Changing a nanobody's loops against a Streptococcus DUF4160 protein

A tyrosine on a helix is the most distinctive residue of this site, with the starting nanobody's CDR2 and CDR3 loops both resting against it. The target is a DUF4160 domain-containing protein from Streptococcus. Every structure and shift in binding described here is a computed prediction, not a measurement.

Target sequence: MPTLYLNHGLRIYINNREKGHNKPHVHVLYRDEDYSFAFDGEQLAGGKLPRKQLKEVRLYLENHQDYLNELWQSDF

Starting nanobody: DVQLVESGGGLVQPGGSLRLSCAASGFTDSILTMGWFRQAPGKEREFIGAIESVIGRTYYAVSEKGRFTISRDNSKNTLYLQMNSLRPEDTAVYYCAAAEPIVLGGNEGEFDYWGQGTLVTVSS

Predicted structure:
């Protein structure tokens, strides 16, 4: 499961077992809680992420759309 | 727990070529990005380029496209920097760096592991 981002206690990663019928998404780990977000920034699962971390996640997704789509389509 | 050792530096004439190597050892299974930086005397450390190991993309500083090529061996334990058409202004200490996550830019703060550097001197 490649780590895409690791900063400020925030880990964003992608799980290659979830491709197929799933909407493209990333996982976010923060303080031992797991969240998931679509590449457009929509939260798909998990509880409430604090405001600073939510902005950090959404900024990452906004800035890396092309890479995320390429990675999702790749065989890793 | 991850160690990086650069080699291949030395004295080379302008217009020459040189290949640097970086051997990675220790707990390298989680390392997804390896890259090269350099620091000329009296200047700040500057990004050259990096390679990420998930889809194999290389990323270069805009100024270094065309003369320098980054590659990784089949074992993914050794990083290379091929430098061609060398100029006196390429004189610097060259550093290997590594990061656990995919790093998509040249921000040195995102690299957690650093080698000791290898000196390259380009002089007639």
């Amino acid at each position: 499961m490649p780590t895409l981002y690791l900063n400020h206690g925030l880990r964003i990663y992608i799980n290659n077992r979830e491709k197929g019928h799933n909407k493209p998404h990333v996982h976010v780990l923060y303080r031992d809680e797991d969240y998931s977000f679509a590449f457009d920034g929509e939260q798909l699962a998990g509880g409430k992420l604090p405001r600073k971390q939510l902005k950090e996640v959404r900024l990452y997704l906004e800035n890396h759309q092309d890479y995320l789509n390429e990675l999702w389509q790749s065989d890793f | 727990d991850v160690q990086l050792v650069e080699s291949g530096g030395g004295l080379v004439q302008p217009g020459g070529s040189l290949r640097l190597s970086c051997a990675a050892s220790g707990f390298t299974d989680s390392i997804l990005t390896m890259g090269w930086f350099r620091q000329a005397p009296g200047k700040e450390r500057e990004f050259i380029g990096a390679i990420e190991s998930v889809i194999g993309r290389t990323y270069y500083a805009v100024s270094e496209k065309g003369r320098f090529t980054i590659s990784r061996d089949n074992s993914k334990n050794t990083l290379y920097l091929q430098m061609n058409s060398l100029r006196p202004e390429d004189t610097a200490v060259y550093y290997c760096a590594a990061a656990e996550p995919i790093v998509l830019g040249g921000n040195e703060g995102e690299f957690d592991y650093w080698g000791q550097g290898t000196l390259v001197t380009v002089s007639s």

Numbering runs sequentially along each chain, without an antibody scheme. The tyrosine is target Tyr67. From CDR2, binder Glu52 hydrogen-bonds to it while Ile55 and Arg57 lie against it. Ile55 also touches target Glu70, with which Arg57 forms a salt bridge, and binder Val54 sits among target Pro2, Leu71 and Phe76. In CDR1, Leu32 covers target Pro2 and Thr3. In CDR3, Glu100 pairs with target Arg11, and Pro101 lies along target Thr3, Tyr5 and Leu6. Binder Ile102 makes a backbone hydrogen bond with Thr3 and touches Tyr67, while binder Leu104 spans target His64 and Tyr67. This design begins as the current lead.

Round 1 tries L104V, which ranks lower. The shorter valine still reaches target His64 but no longer Tyr67, a plausible reason for the drop. The salt bridge from binder Glu100 to target Arg11 also disappears.

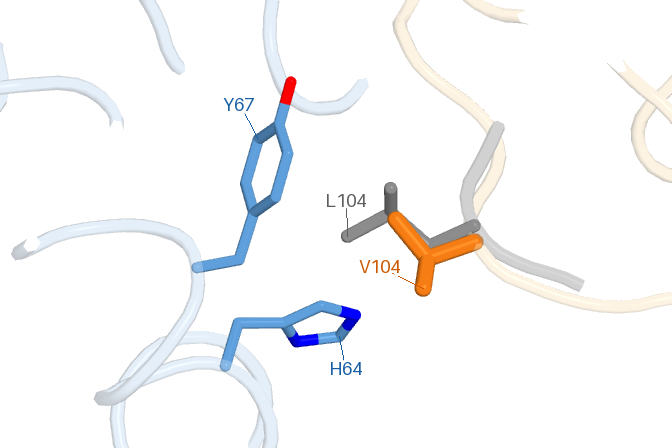
L104V beside target His64 and Tyr67, with the old side chain in gray, the new one in orange and target residues in blue. Each close-up shows one of several predicted models, with close polar atoms joined by dashes; the discussion ignores those that don't recur across predictions.

Round 2 combines L32I, E52D and R57H, and the predicted effect is strongly negative. The variant cannot be placed reliably on the target. Shorter side chains at 52 and 57 may fall short of target Tyr67 and Glu70, but no single change can be blamed.

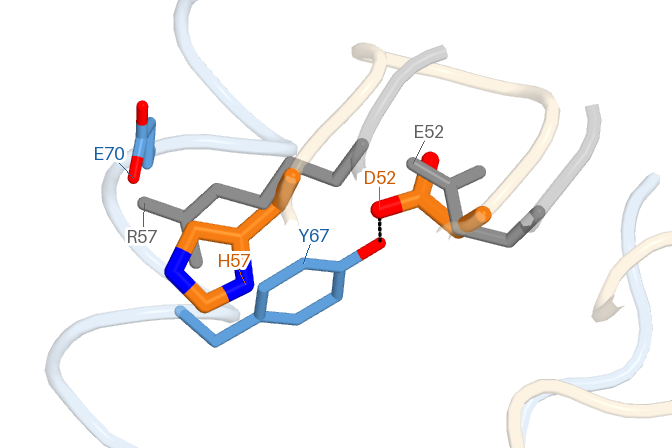
R57H and E52D near target Tyr67 and Glu70.

With V54F, I55Y and L104N, round 3 ranks far lower, and its binding geometry is uncertain. The new rings could crowd the target helix, while asparagine offers His64 and Tyr67 less nonpolar surface than leucine does.

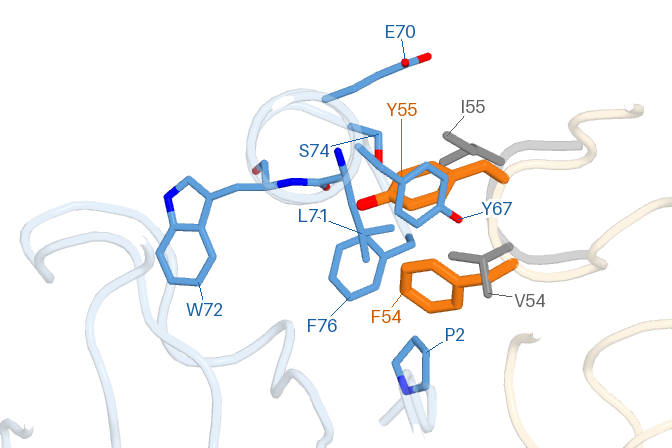
I55Y and V54F, overlaid on the earlier design's pose, near target Pro2, Tyr67, Glu70, Leu71 and Phe76.

Round 4 makes V54T alone, with a negative predicted effect. No dependable structure emerges. Since threonine is nearly valine's shape, the likely problem is its hydroxyl, which would sit among the nonpolar target residues Pro2, Leu71 and Phe76.

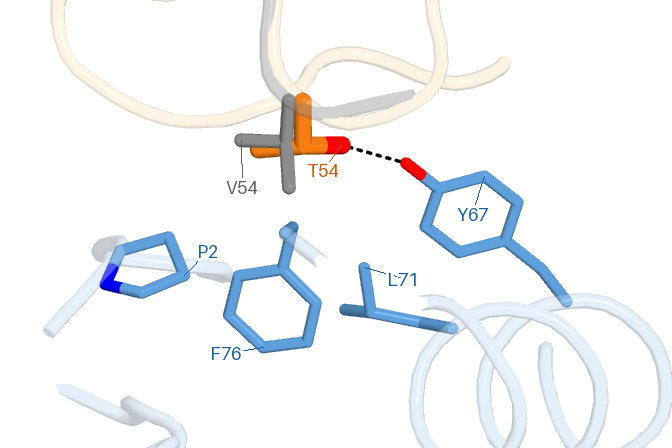
V54T among target Pro2, Tyr67, Leu71 and Phe76.

In round 5, R57L and L104K together rank far lower. The new contacts are unresolved, but leucine cannot keep the salt bridge to target Glu70, and lysine brings a charge to the spot where leucine rests against target His64 and Tyr67.

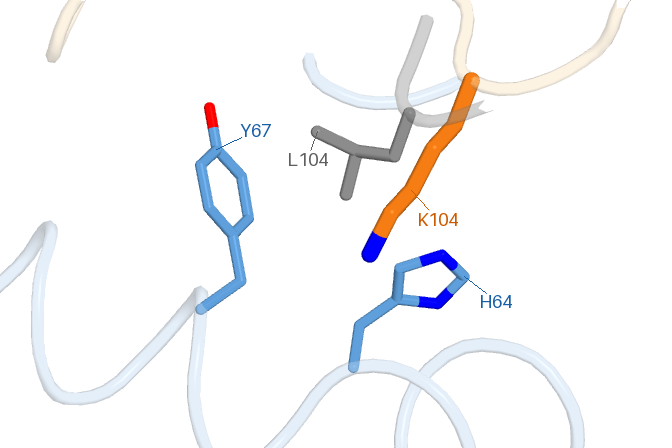
L104K beside target His64 and Tyr67.

Round 6 brings V54Y, R57N and P101W, for a large negative predicted effect. Again there is no trustworthy placement. Bulky rings replace compact contact residues and the charge facing target Glu70 goes, any of which could matter.

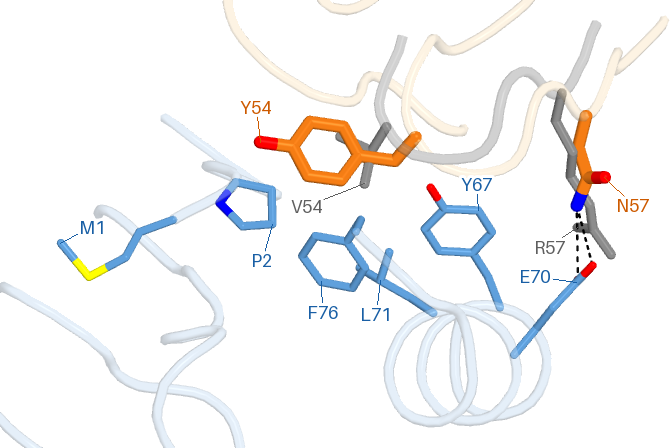
V54Y and R57N near target Pro2, Tyr67, Glu70, Leu71 and Phe76.

Round 7 pairs L32N with R57K and ranks higher, so both enter the current lead. Binder Lys57 keeps the salt bridge and lies against target Glu70 instead of Tyr67, while Asn32 only grazes target Pro2 and Thr3. Binder Ile55 also leaves Tyr67, and Pro101 leaves Thr3. These are mostly losses, so the contacts do not explain the gain.

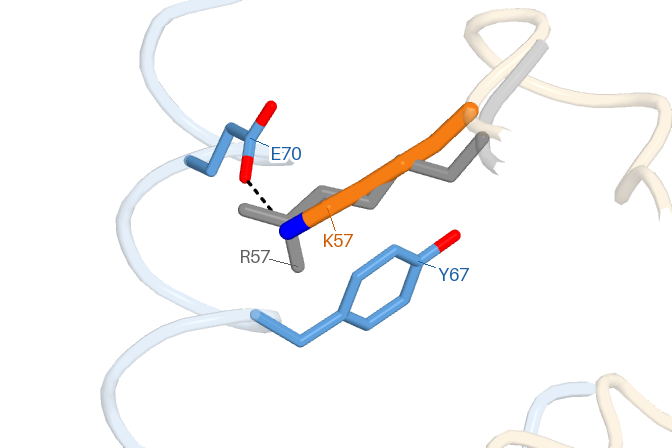
R57K beside target Tyr67 and Glu70.

For P101A in round 8, the predicted effect is negative. Alanine keeps target Tyr5 but gives up Leu6 on the same strand, while binder Ile55 and Lys57 pick up target Tyr67. That trade offers no clear cause.

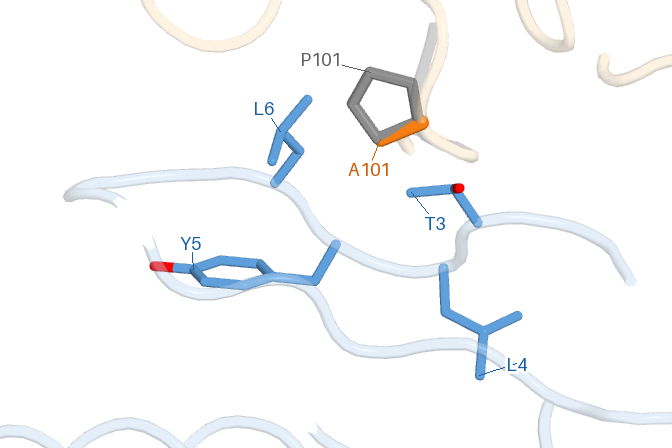
P101A along target Thr3, Leu4, Tyr5 and Leu6.

Round 9, K57Y with E100D, ranks far lower. Binder Tyr57 touches target Tyr67 and Glu70 but cannot form a salt bridge, and the shorter Asp100 loses target Arg11. Binder Ile55 and Ile102 gain packing, while Pro101 slips off target Tyr5. The lost charge pairs may outweigh the added contact.

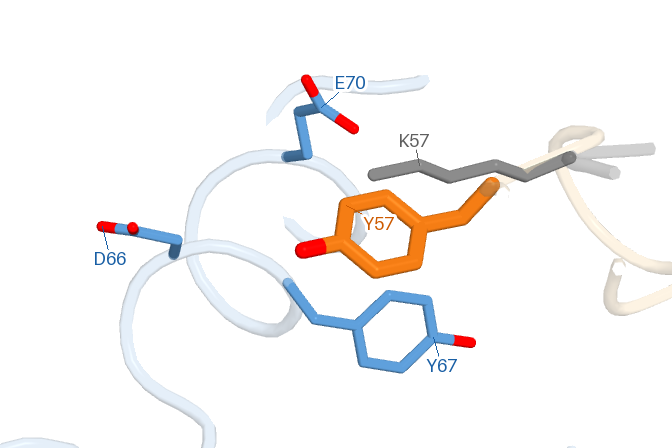
K57Y near target Asp66, Tyr67 and Glu70.

Round 10 introduces N32F, E100K and I102V, and the predicted effect is positive, making this the current lead. Binder Phe32 covers target Pro2 and Thr3, and Lys100 leans on target Leu6 in place of the Arg11 salt bridge. Val102 keeps the backbone bond and the Tyr67 contact while adding target Leu4. Binder Ile55 regains Tyr67, and Pro101 regains Thr3. Fuller packing along the target's N-terminal stretch is a reasonable explanation, though the credit cannot be divided.

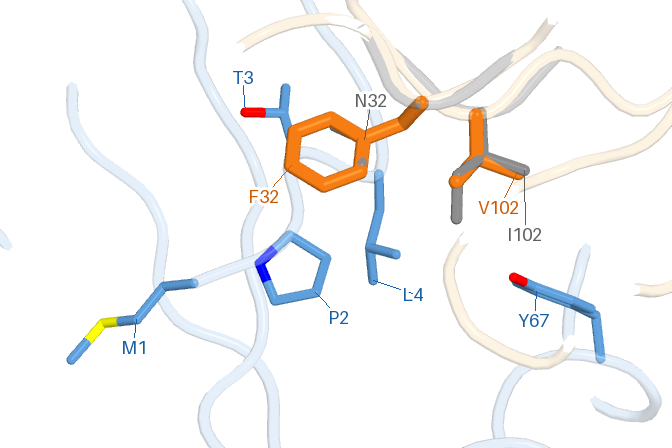
I102V and N32F near target Met1, Pro2, Thr3, Leu4 and Tyr67.

D29S, P101A and V102I make up round 11, which ranks lower. CDR1 position 29 has no stable target contact with either residue, Ile102 makes the same contacts as valine, and Ala101 drops target Leu6. Which change matters is unclear.

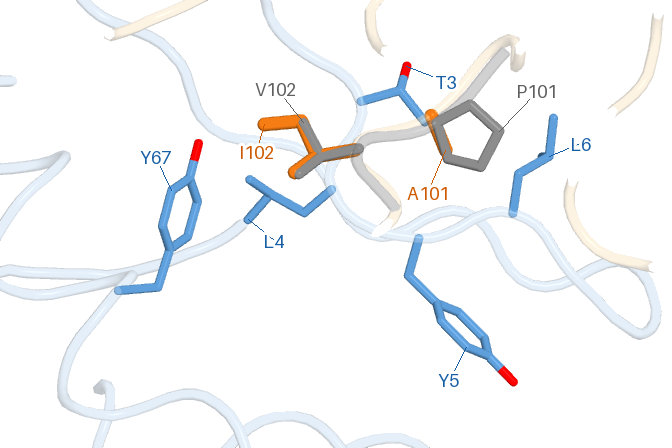
P101A and V102I beside target Thr3, Leu4, Tyr5, Leu6 and Tyr67.

Round 12 tests E110D in CDR3, and it ranks lower. Neither acid steadily touches the target, so the interface gives no explanation.

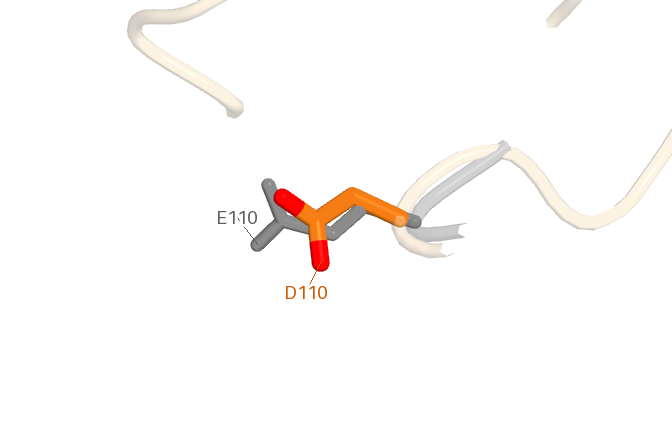
E110D, with no target residue near enough to draw.

The predicted effect of F32L plus K57Y in round 13 is negative. Binder Leu32 holds target Pro2 but not Thr3, and Tyr57 exchanges the Glu70 salt bridge for contact with target Tyr67. Binder Ile55 gains target Leu71, but Lys100 and Pro101 lose target Leu6 and Tyr5, respectively. As in round 9, a ring seems a poor substitute for the charge at 57, though neither round isolates it.

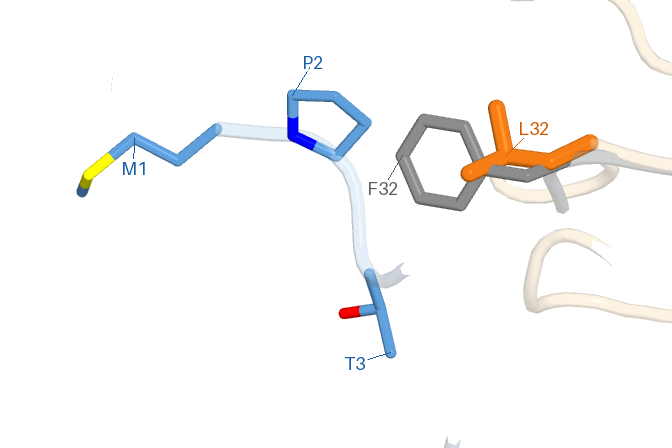
F32L beside target Met1, Pro2 and Thr3.

Round 14 applies E52K, K57D and V102L and ranks far lower, with no well-defined complex. Aspartate at 57 would probably repel target Glu70, and lysine at 52 replaces the carboxylate that hydrogen-bonds to target Tyr67. The leucine's contribution is unknown.

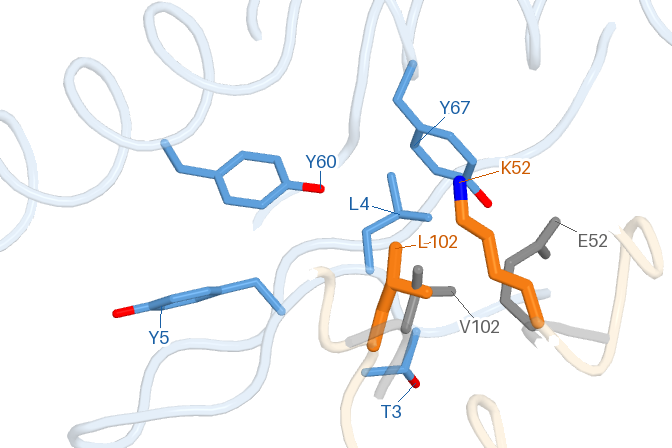
V102L and E52K, overlaid on the earlier design's pose, near target Thr3, Leu4, Tyr5, Tyr60 and Tyr67.

In round 15, F111Y has a negative predicted effect. This CDR3 position makes no lasting target contact before or after, yet binder Lys100 loses target Leu6. The added hydroxyl may act indirectly, through the loop's shape.

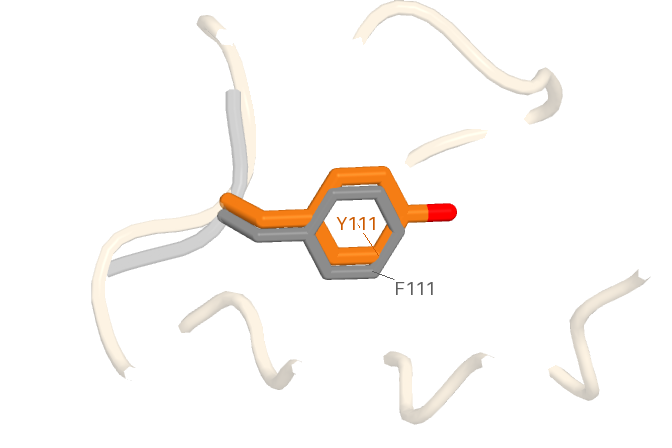
F111Y, with no target residue close enough to show.

Round 16 joins F32T and V54M, and the pair ranks far lower. Binder Thr32 merely brushes target Thr3, and Met54 keeps target Pro2 and Leu71 but misses Phe76. Binder Ile55 gains Leu71, while Lys100 loses target Leu6. Both changed positions appear to fit less snugly.

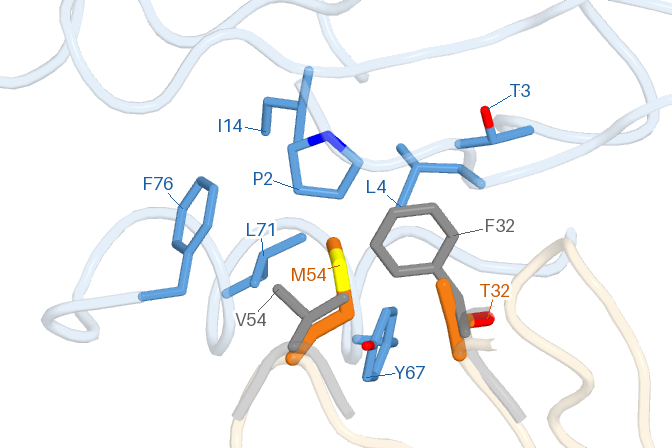
V54M and F32T near target Pro2, Thr3, Tyr67, Leu71 and Phe76.

F32T by itself, in round 17, ranks lower. Threonine again loses target Pro2 and hardly reaches Thr3, suggesting that the ring's packing helps in this lead. The drop is smaller than in round 16, which implies that V54M adds its own cost there.

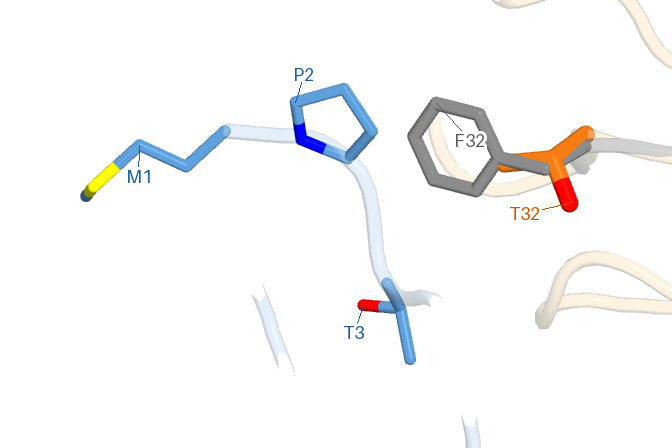
F32T beside target Met1, Pro2 and Thr3.

Round 18 makes I55L and L104I, and the predicted effect is strongly negative. No reliable arrangement is found. Both original residues touch target Tyr67 and each change only moves a branch point, so shape probably matters at one or both positions, beyond hydrophobicity alone.

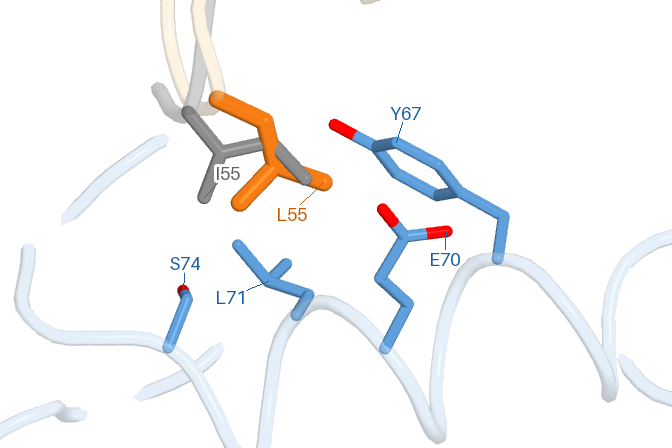
I55L near target Tyr67, Glu70, Leu71 and Ser74.

Round 19 returns to P101A, which ranks higher and joins the current lead. Alanine keeps target Thr3 and Tyr5 and lets go of Leu6, which does not account for the gain. The same change ranks lower in round 8, so its surroundings seem to matter. One possibility is that binder Lys100 now covers Leu6, although round 11 also has that lysine and ranks lower with D29S and V102I present.

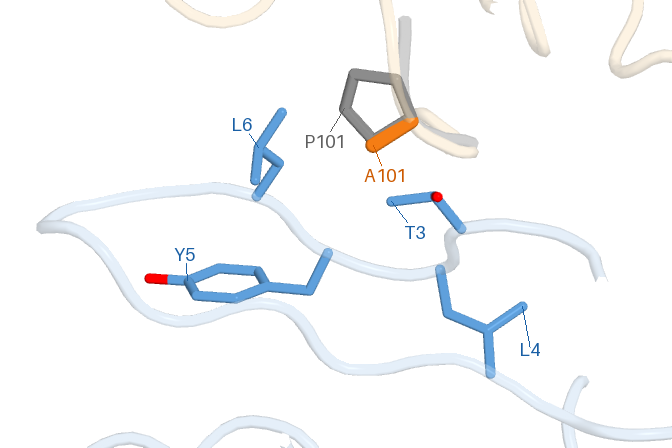
P101A against target Thr3, Leu4, Tyr5 and Leu6.

The round 19 design is the best overall. It carries L32F, R57K, E100K, P101A and I102V, ranks far higher than the start, and has a confidently predicted interface.

Final nanobody: DVQLVESGGGLVQPGGSLRLSCAASGFTDSIFTMGWFRQAPGKEREFIGAIESVIGKTYYAVSEKGRFTISRDNSKNTLYLQMNSLRPEDTAVYYCAAAKAVVLGGNEGEFDYWGQGTLVTVSS

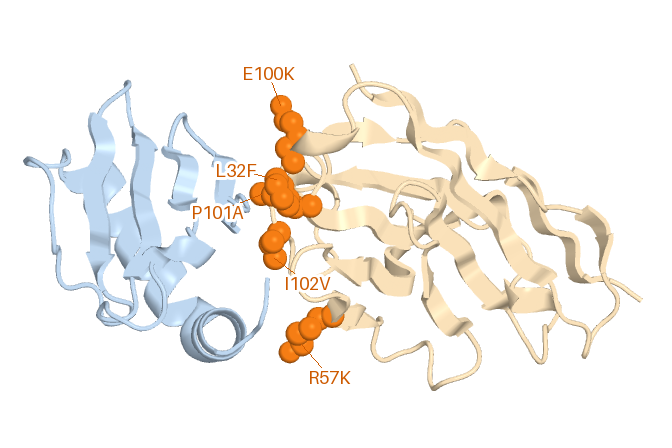
The final complex, with the target pale blue, the binder pale orange and side chains that differ from the start as orange spheres.

Around the target helix bearing Tyr67, the predictions favor a binder with Glu52 as a hydrogen-bond partner, Ile55 and Leu104 as closely fitted aliphatic side chains, and a positive charge at 57 facing target Glu70. They also favor a compact, nonpolar Val54 among target Pro2, Leu71 and Phe76. Single changes support the choices at 54 and 104, while the others rest on combined changes.

Along the target's N-terminal stretch, the predictions favor binder Phe32 over Pro2 and Thr3, Val102 with its backbone bond to Thr3, and Lys100 against Leu6, with a small Ala101 preferred only in that setting. They argue against polar or larger residues at binder position 54, giving up the charge at 57, and shortening Leu104. Even conservative changes at binder positions 110 and 111, off the interface, rank lower.